The surface this nanobody covers is a stretch of beta strands and their neighbouring loops, rich in aspartate and glutamate, with aromatic side chains scattered among the acids. It belongs to a DUF7683 domain-containing protein from Chryseobacterium.

Target sequence: MKIVRVIEEFRKEDDYLVKEYILNIDPEKILATLDDLILSDDDYPDEIYDSYFLSKSQLKKLVPFMTEGINPNMDKFIYQLSCYEDNG

Starting nanobody: QVQLVESGGGLVQAGGSLRLSCVVSGSYSSPDKEGWYRQAPGKQRELVAAIYRYGLTRYVDSVKGRFTISKDNAKKTVYLQMNSLKPEDTADYFCNLKALLLGLGDVWGQGTQVTVSS

Predicted starting complex, target first:
């Protein structure tokens, strides 16, 4: 099982998913990088399968793990940390 | 406003099957996570199964291979197929939904009782 980590960019106006930014990161590094991230009670530290809102500060910390650049606009967009399974 | 209505609980003998349904009503887009939790008397609520926005599923070890979570987006319904039921599966089963974009943390149904007799 391979988990792909993403930053989801949603338009605030209508919650439309505009873009996904691929992250090359694993759960241990997520927790080390985002030391202010509070996991849901039933989300395990070695999984991190739930979605989490990202602050501008948290987004900037994730830039080194992104495959492409991001120019955040927190006025128009909402950003979430999320994941999916790649069955390739 | 989002509401969850569970159905399908009941009394069943060990080895039997039940299918729980959770109908989601109200205005919502795709939730981040939908799941089934259970709570036996005197015990803490535990996750049984979850299905995430992109189809990733997770199960507690004690039900793996016996229970299957699925969803029908057209009907806005989440299912829990429970096979090979055991007395230790006896609990109140609660449907749960999380939709952060709608400002919804955890939304809970009222629960449906499953009782497995030996």
């Amino acid at each position: 099982m391979k988990i792909v980590r993403v930053i989801e960019e949603f338009r605030k106006e209508d919650d439309y998913l505009v873009k996904e930014y691929i992250l090359n990161i694993d759960p241990e590094k997520i927790l080390a990088t985002l030391d202010d991230l509070i996991l849901s009670d039933d989300d395990y530290p070695d999984e991190i399968y739930d979605s989490y809102f990202l602050s501008k500060s948290q987004l900037k910390k994730l830039v080194p793990f992104m495959t492409e650049g991001i120019n955040p606009n927190m006025d128009k967009f909402i950003y979430q940390l999320s994941c999916y399974e790649d069955n390739g | 406003q989002v509401q969850l209505v569970e159905s399908g609980g009941g009394l069943v003998q060990a080895g039997g099957s039940l299918r729980l349904s959770c109908v989601v009503s109200g205005s919502y887009s795709s939730p981040d996570k939908e799941g089934w939790y259970r709570q036996a008397p005197g015990k803490q609520r535990e996750l049984v199964a979850a299905i995430y926005r992109y189809g990733l599923t997770r199960y507690v070890d004690s039900v793996k291979g016996r229970f299957t979570i699925s969803k029908d987006n057209a009907k806005k319904t989440v299912y829990l197929q429970m096979n090979s039921l055991k007395p230790e599966d006896t609990a109140d089963y609660f449907c749960n939904l999380k939709a952060l974009l709608l400002g919804l943390g955890d939304v809970w149904g009222q629960g449906t009782q499953v009782t497995v007799s030996s």

Every structure and binding outcome here is computed rather than measured. Residues are numbered sequentially along each chain, not by an antibody scheme. Each step makes substitutions in the parent sequence, the best binder so far, and is judged against it.

## Step 1: Position 58

Engineered into the starting nanobody, asparagine in place of Arg58 tightens predicted binding. In CDR2, the arginine forms a salt bridge with target Glu47 and a hydrogen bond to the backbone of target Asp42. Asparagine trades these for a hydrogen bond to Glu47 and still rests against target Tyr49. A compact amide may simply fit better here, even beside an acid. Asn58 is carried forward.

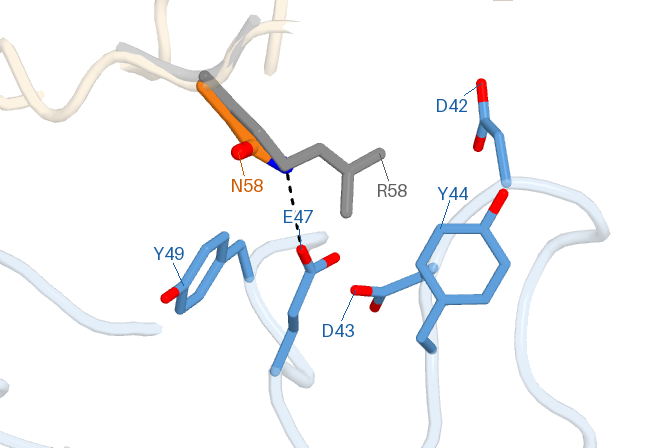
Asparagine (orange) in place of Arg58 (gray), with target residues including Asp42, Glu47 and Tyr49 in blue. These views use one predicted model apiece and draw its polar contacts as dashes; some don't hold up in repeat predictions, and the text doesn't count them.

## Step 2: Position 54

Predicted binding with arginine in place of Tyr54 holds about level. This CDR2 tyrosine hydrogen-bonds to target Glu8 and Glu20 and lies against target Tyr84. Arginine keeps the Tyr84 contact and makes a salt bridge to Glu20, apparently an even trade. The parent sequence keeps tyrosine.

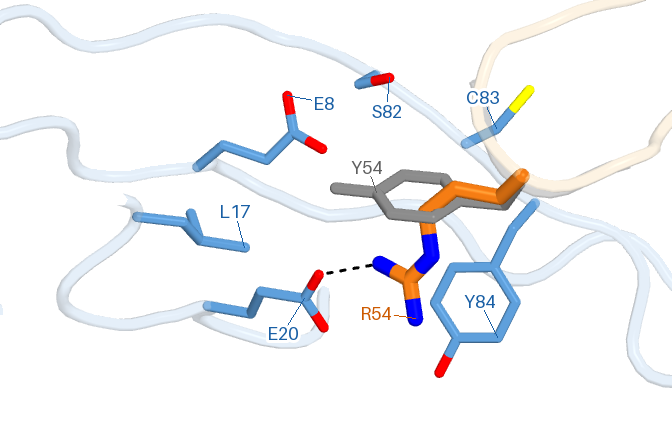
Arginine in place of Tyr54, near target Glu8, Glu20 and Tyr84.

## Step 3: Positions 30 and 102

Putting isoleucine in place of Ser30 and serine in place of Leu102 seems to help predicted binding. In CDR1, Ser30 has no lasting contact, and isoleucine only grazes target Phe10. In CDR3, either residue at 102 just brushes target Asp15.

The benefit may be indirect, since binder Ser29 now settles against target Asp15 and binder Leu101 against target Gln80. Neither substitution can be credited alone, and both join the parent sequence.

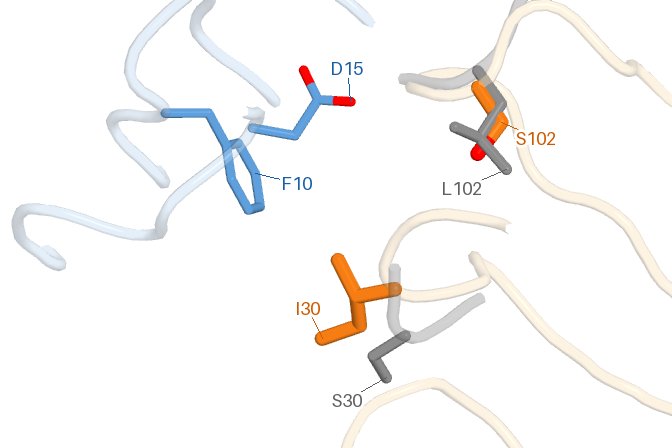
Isoleucine in place of Ser30 and serine in place of Leu102, with target Phe10 and Asp15.

## Step 4: Positions 32 and 53

It would seem that asparagine in place of Asp32, with threonine in place of Arg53, leaves predicted affinity far lower. In the parent sequence, Asp32 in CDR1 touches target Ser51, while Arg53 in CDR2 pairs with target Glu8 and hydrogen-bonds to target Gln80. The variant cannot be placed reliably on the target and is dropped. Losing the charge pair is a plausible cause, though either substitution could contribute.

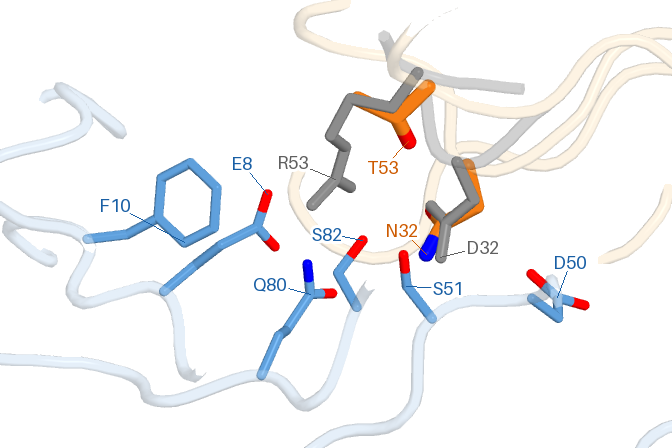
Asparagine in place of Asp32 and threonine in place of Arg53, with target Glu8, Ser51 and Gln80.

## Step 5: Positions 58 and 102

In this model, arginine in place of Asn58 and leucine in place of Ser102 appear to leave the nanobody much worse at binding. Both restore starting residues. Arginine regains its salt bridge to target Glu47 and its bond to the target's Asp42 backbone, while the packing gained by binder Ser29 and Leu101 in step 3 disappears. An added salt bridge evidently guarantees nothing, and the parent sequence stands.

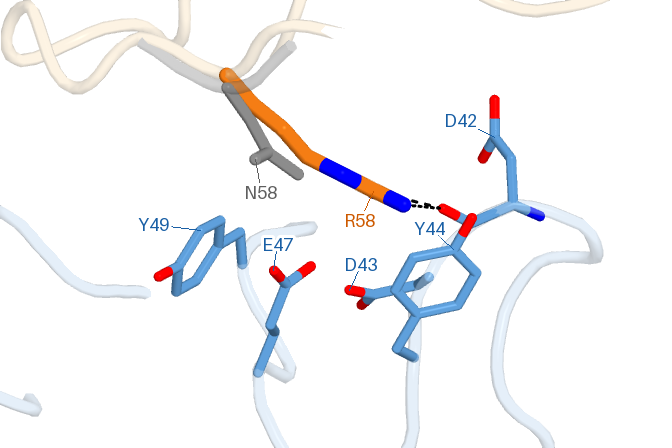
Arginine in place of Asn58, near target Asp42, Tyr44, Glu47 and Tyr49.

## Step 6: Positions 33, 52 and 54

For glutamine in place of Lys33, lysine in place of Tyr52 and arginine in place of Tyr54, the prediction is a decrease in binding. The salt bridges from Lys33 in CDR1 to target Asp42 and Asp50 become hydrogen bonds. Lys52 in CDR2 takes over pairing with those acids, and Arg54 pairs with target Glu8 and Glu20.

Meanwhile, binder Ser29 lets go of target Asp15. Where a positive charge sits may matter more than how much charge there is. None of the three is kept.

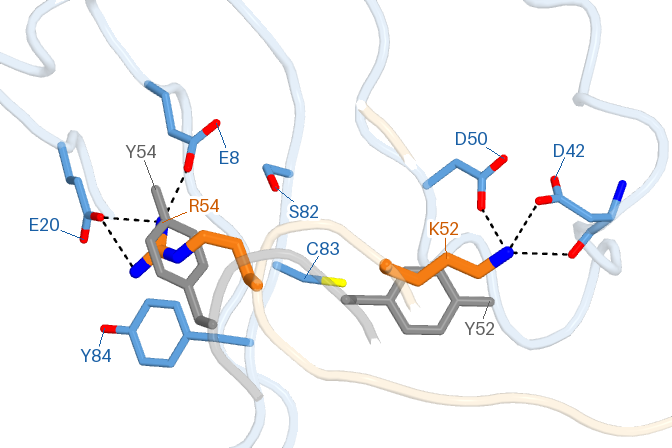
Lysine in place of Tyr52 and arginine in place of Tyr54, with target Glu8, Glu20, Asp42 and Asp50.

## Step 7: Position 54

Introduced alone into the current parent sequence, arginine in place of Tyr54 roughly preserves predicted binding. This time salt bridges replace the tyrosine's hydrogen bonds to both Glu8 and Glu20 of the target, and contact with target Tyr84 remains. Binder Arg53 and Leu101 lose contacts with target Gln80, which may offset any gain. Tyrosine stays.

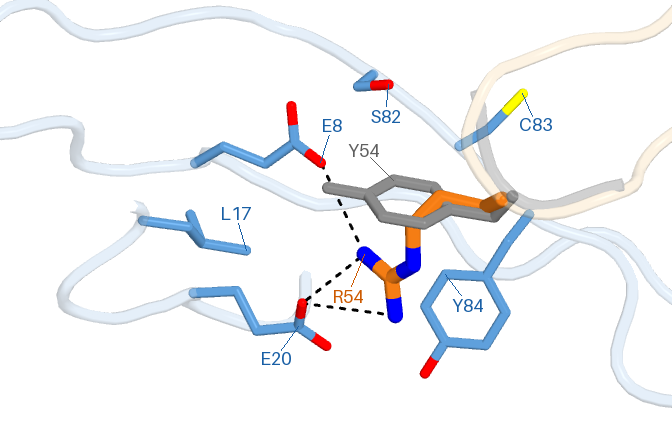
Arginine in place of Tyr54, beside target Glu8, Glu20 and Tyr84.

## Step 8: Positions 32, 100 and 101

Modelled binding with leucine in place of Asp32, serine in place of Leu100 and valine in place of Leu101 worsens sharply. The parent's CDR3 leucines cover a largely hydrophobic patch, Leu100 on target Phe53 and Leu101 on target Phe10, Ile78 and Gln80. Shorter side chains may cover it poorly, but no dependable complex emerges to show this, and the substitution at 32 could also matter. The set is discarded.

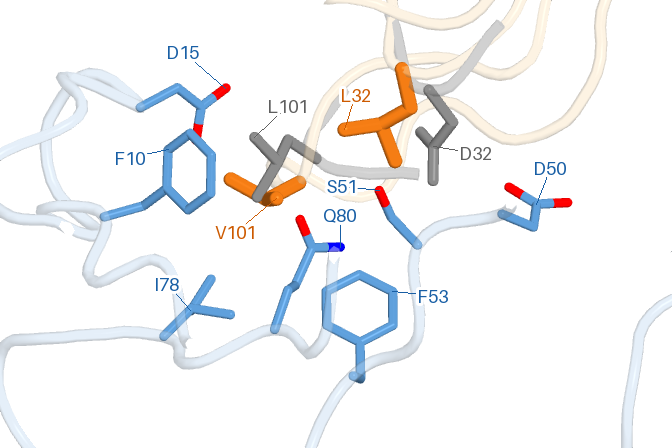
Leucine in place of Asp32 and valine in place of Leu101, with target Phe10, Ser51, Ile78 and Gln80.

## Step 9: Position 100

Tyrosine in place of Leu100 seems to do little to predicted binding. The ring leans on target Phe53 as the leucine does, suggesting that either bulky side chain serves. Binder Lys98 loses its hydrogen bond to target Ser40 and its salt bridge to target Asp50, with no evident net cost. The parent sequence retains leucine.

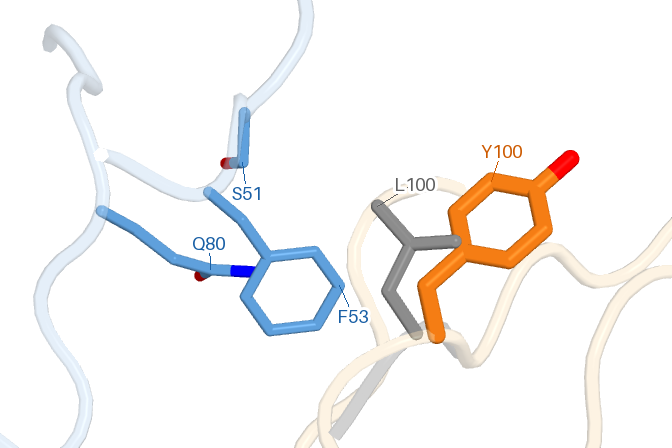
Tyrosine in place of Leu100, near target Ser51, Phe53 and Gln80.

## Step 10: Positions 33 and 54

Arginine in place of Lys33, with isoleucine in place of Tyr54, would seem to leave computed affinity far lower. The model finds no convincing arrangement for the complex. Isoleucine cannot supply the tyrosine's hydrogen bonds to target Glu8 and Glu20, and arginine may be too bulky for the lysine's spot by target Asp42 and Asp50. Either could be responsible, and neither is kept.

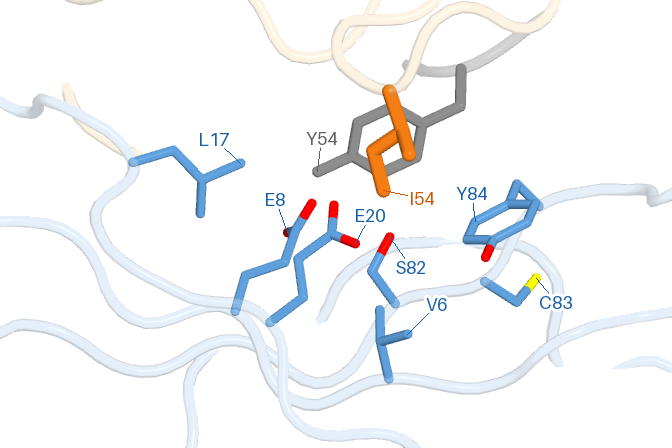
Isoleucine in place of Tyr54, with target Glu8, Glu20 and Tyr84.

## Step 11: Positions 32, 58 and 101

In this model, serine in place of Asp32, threonine in place of Asn58 and phenylalanine in place of Leu101 appear to make a weaker binder. Ser32 exchanges contact with target Ser51 for a hydrogen bond to target Asp50. Thr58 still bonds to target Glu47 but leaves target Tyr49. Phe101 stays on target Phe10 while shifting from the target's Ile78 and Gln80 to its Asp15 and Phe53. The new packing may be a poorer fit, and the parent sequence is unchanged.

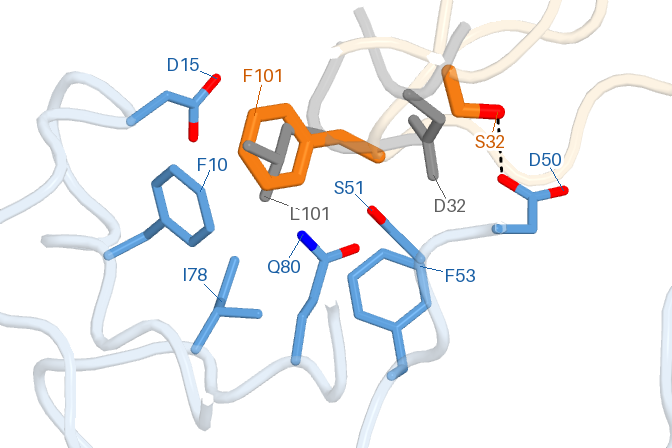
Serine in place of Asp32 and phenylalanine in place of Leu101, with target Phe10, Asp15, Asp50 and Phe53.

## Step 12: Positions 54, 56 and 98

With lysine in place of Tyr54, phenylalanine in place of Leu56 and tyrosine in place of Lys98, the predicted change in binding is a large decrease. In the parent sequence, Leu56 in CDR2 sits against target Ile3 and Tyr49, and Lys98 in CDR3 engages target Ser40 and Asp50. Disturbing both sites along with the Tyr54 contacts may be too much, but the bound structure is too uncertain to assign blame. The variant is set aside.

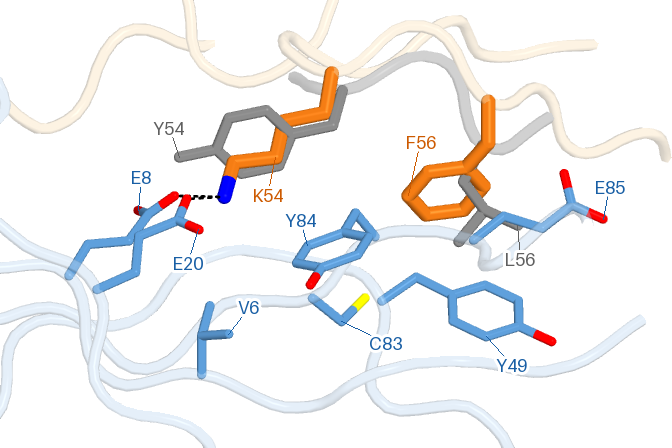
Lysine in place of Tyr54 and phenylalanine in place of Leu56, with target Glu8, Glu20, Tyr49 and Tyr84.

## Step 13: Position 101

Engineered into the parent sequence, glycine in place of Leu101 greatly loosens predicted binding. Packing against target Phe10, Ile78 and Gln80 gives way to a backbone hydrogen bond to Gln80. Binder Leu100 picks up contact with target Phe10, and binder Asp32 ends up close to the like-charged target Glu8. Because this substitution comes alone, it points to the leucine side chain as a likely hydrophobic anchor. Leu101 stays.

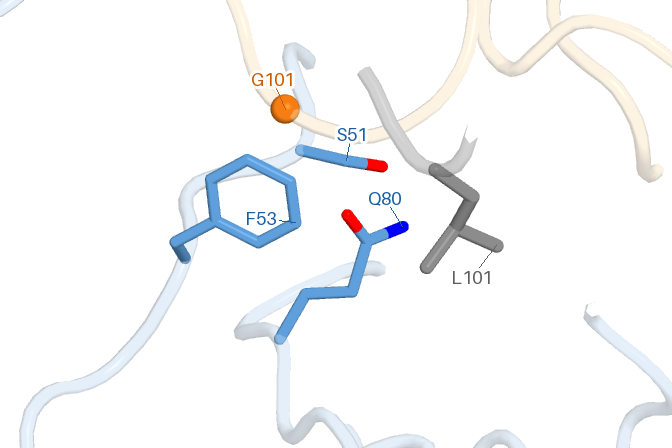
Glycine in place of Leu101, with the old binder laid onto the new pose near target Ser51, Phe53 and Gln80.

## Step 14: Position 54

Predicted binding with asparagine in place of Tyr54 worsens greatly. Asparagine still touches target Tyr84, but it bonds to the backbone of target Cys83 instead of to the target's Glu8 and Glu20. Binder Lys33 also loses its salt bridge to target Asp50. Since tyrosine and arginine both serve here, reaching the glutamates seems to be what counts, and asparagine is probably too short. It is not kept.

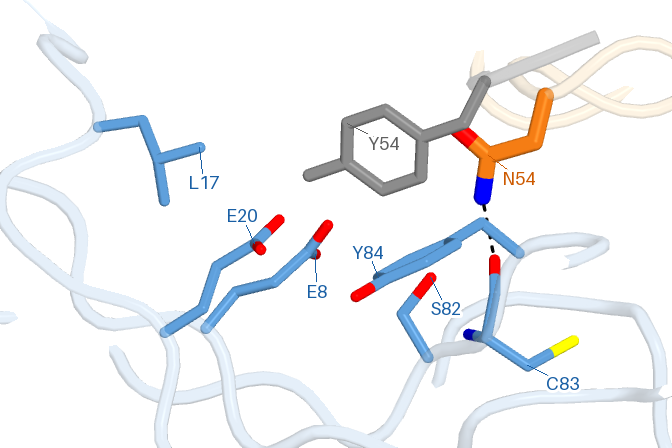
Asparagine in place of Tyr54, near target Glu8, Glu20, Cys83 and Tyr84.

## Step 15: Positions 53 and 54

It would seem that asparagine in place of Arg53 and serine in place of Tyr54 leave expected affinity much lower. Both parent residues engage target Glu8, and both replacements are short and neutral. No trustworthy binding mode is found, though the result fits the idea that this part of CDR2 needs long polar side chains. The parent sequence stands.

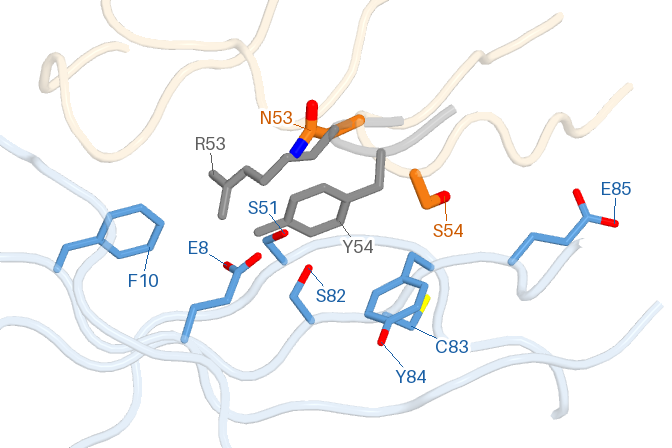
Asparagine in place of Arg53 and serine in place of Tyr54, with target Glu8, Ser82 and Tyr84.

## Step 16: Positions 32, 56 and 101

As modelled, tyrosine in place of both Asp32 and Leu56, with alanine in place of Leu101, appears to leave the nanobody far worse at binding. Its position on the target is unresolved. Alanine probably gives up much of the leucine's hold on target Phe10, and the new rings might crowd target Ser51 and Tyr49. These effects cannot be separated, and all three substitutions are dropped.

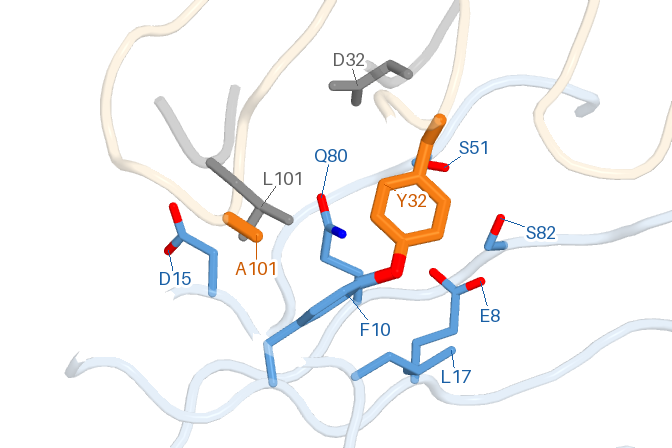
Tyrosine in place of Asp32 and alanine in place of Leu101, with target Phe10, Ser51 and Gln80.

## Step 17: Positions 54, 57 and 99

For arginine in place of Tyr54, isoleucine in place of Thr57 and phenylalanine in place of Ala99, the prediction is an increase in binding. Arg54 again turns hydrogen bonds with target Glu8 and Glu20 into salt bridges while lying against target Tyr84. Positions 57 in CDR2 and 99 in CDR3 make no stable target contact before or after.

Arginine alone is neutral, so the contacts do not explain the gain. The other two substitutions may help shape their loops. All three enter the parent sequence.

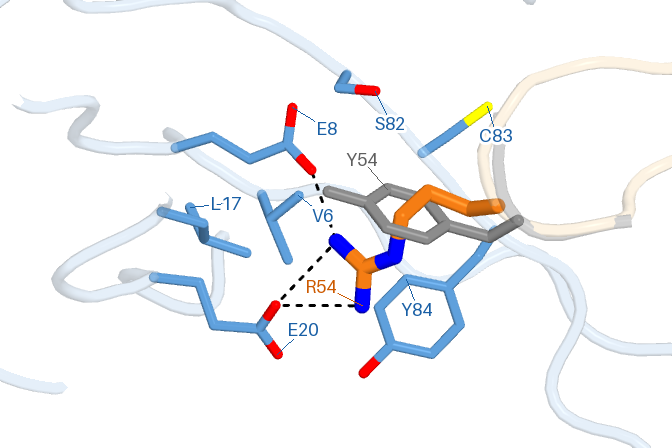
Arginine in place of Tyr54, with target Glu8, Glu20 and Tyr84.

## Step 18: Positions 98 and 101

Built into the new parent sequence, arginine in place of Lys98 and glutamate in place of Leu101 greatly loosen predicted binding. Arg98 reproduces the lysine's links to target Ser40 and Asp50. Glu101 still touches target Phe10 and Gln80, even hydrogen-bonding to the latter, but it brings a negative charge close to target Asp15. That repulsion is the likelier culprit, although it is not tested alone. Neither substitution is kept.

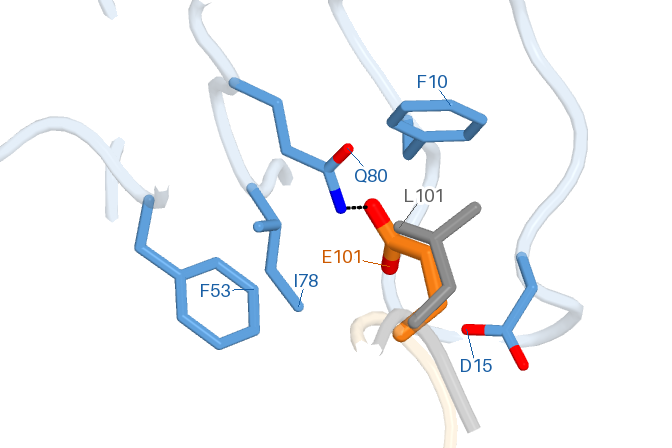
Glutamate in place of Leu101, near target Phe10, Asp15 and Gln80.

## What this target wants

The best design comes from step 17 and is predicted to bind far better than the starting nanobody. It carries Ile30, Arg54, Ile57, Asn58, Phe99 and Ser102.

Final sequence: QVQLVESGGGLVQAGGSLRLSCVVSGSYSIPDKEGWYRQAPGKQRELVAAIYRRGLINYVDSVKGRFTISKDNAKKTVYLQMNSLKPEDTADYFCNLKFLLSGLGDVWGQGTQVTVSS

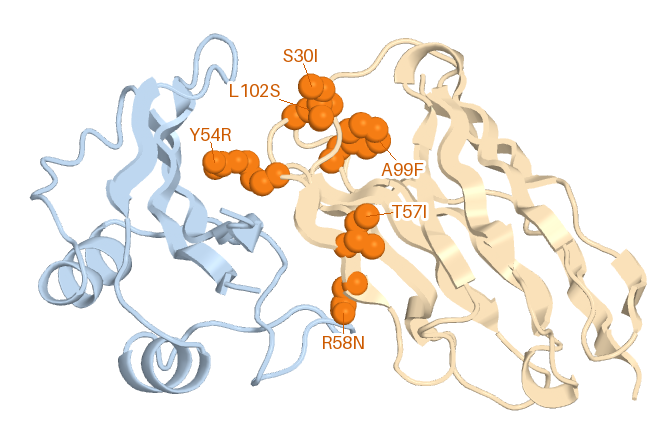
The final complex, with the target in pale blue, the binder in pale orange and the side chains that differ from the start as orange spheres.

The predictions favor long, mostly positive side chains that reach the target's acids. Binder Lys33 meets target Asp42 and Asp50, binder Lys98 also meets Asp50, and binder Arg53 pairs with target Glu8. At binder position 54, either arginine or tyrosine can span target Glu8 and Glu20 while resting on target Tyr84. Position 58 is the exception, where asparagine does better than arginine beside target Glu47.

They also favor hydrophobic cover for the target's aromatic rings: binder Tyr52 and Leu56 on target Tyr49, leucine or tyrosine at 100 on target Phe53, and especially leucine at 101 on target Phe10. The substitutions at 30, 57, 99 and 102 have support only in combination.

The clearest things to avoid in the binder are glycine at 101 and a short side chain such as asparagine at 54. Less directly, the combined substitutions argue against an acid or another small residue at 101, and against replacing Asp32, Lys33 or Arg53.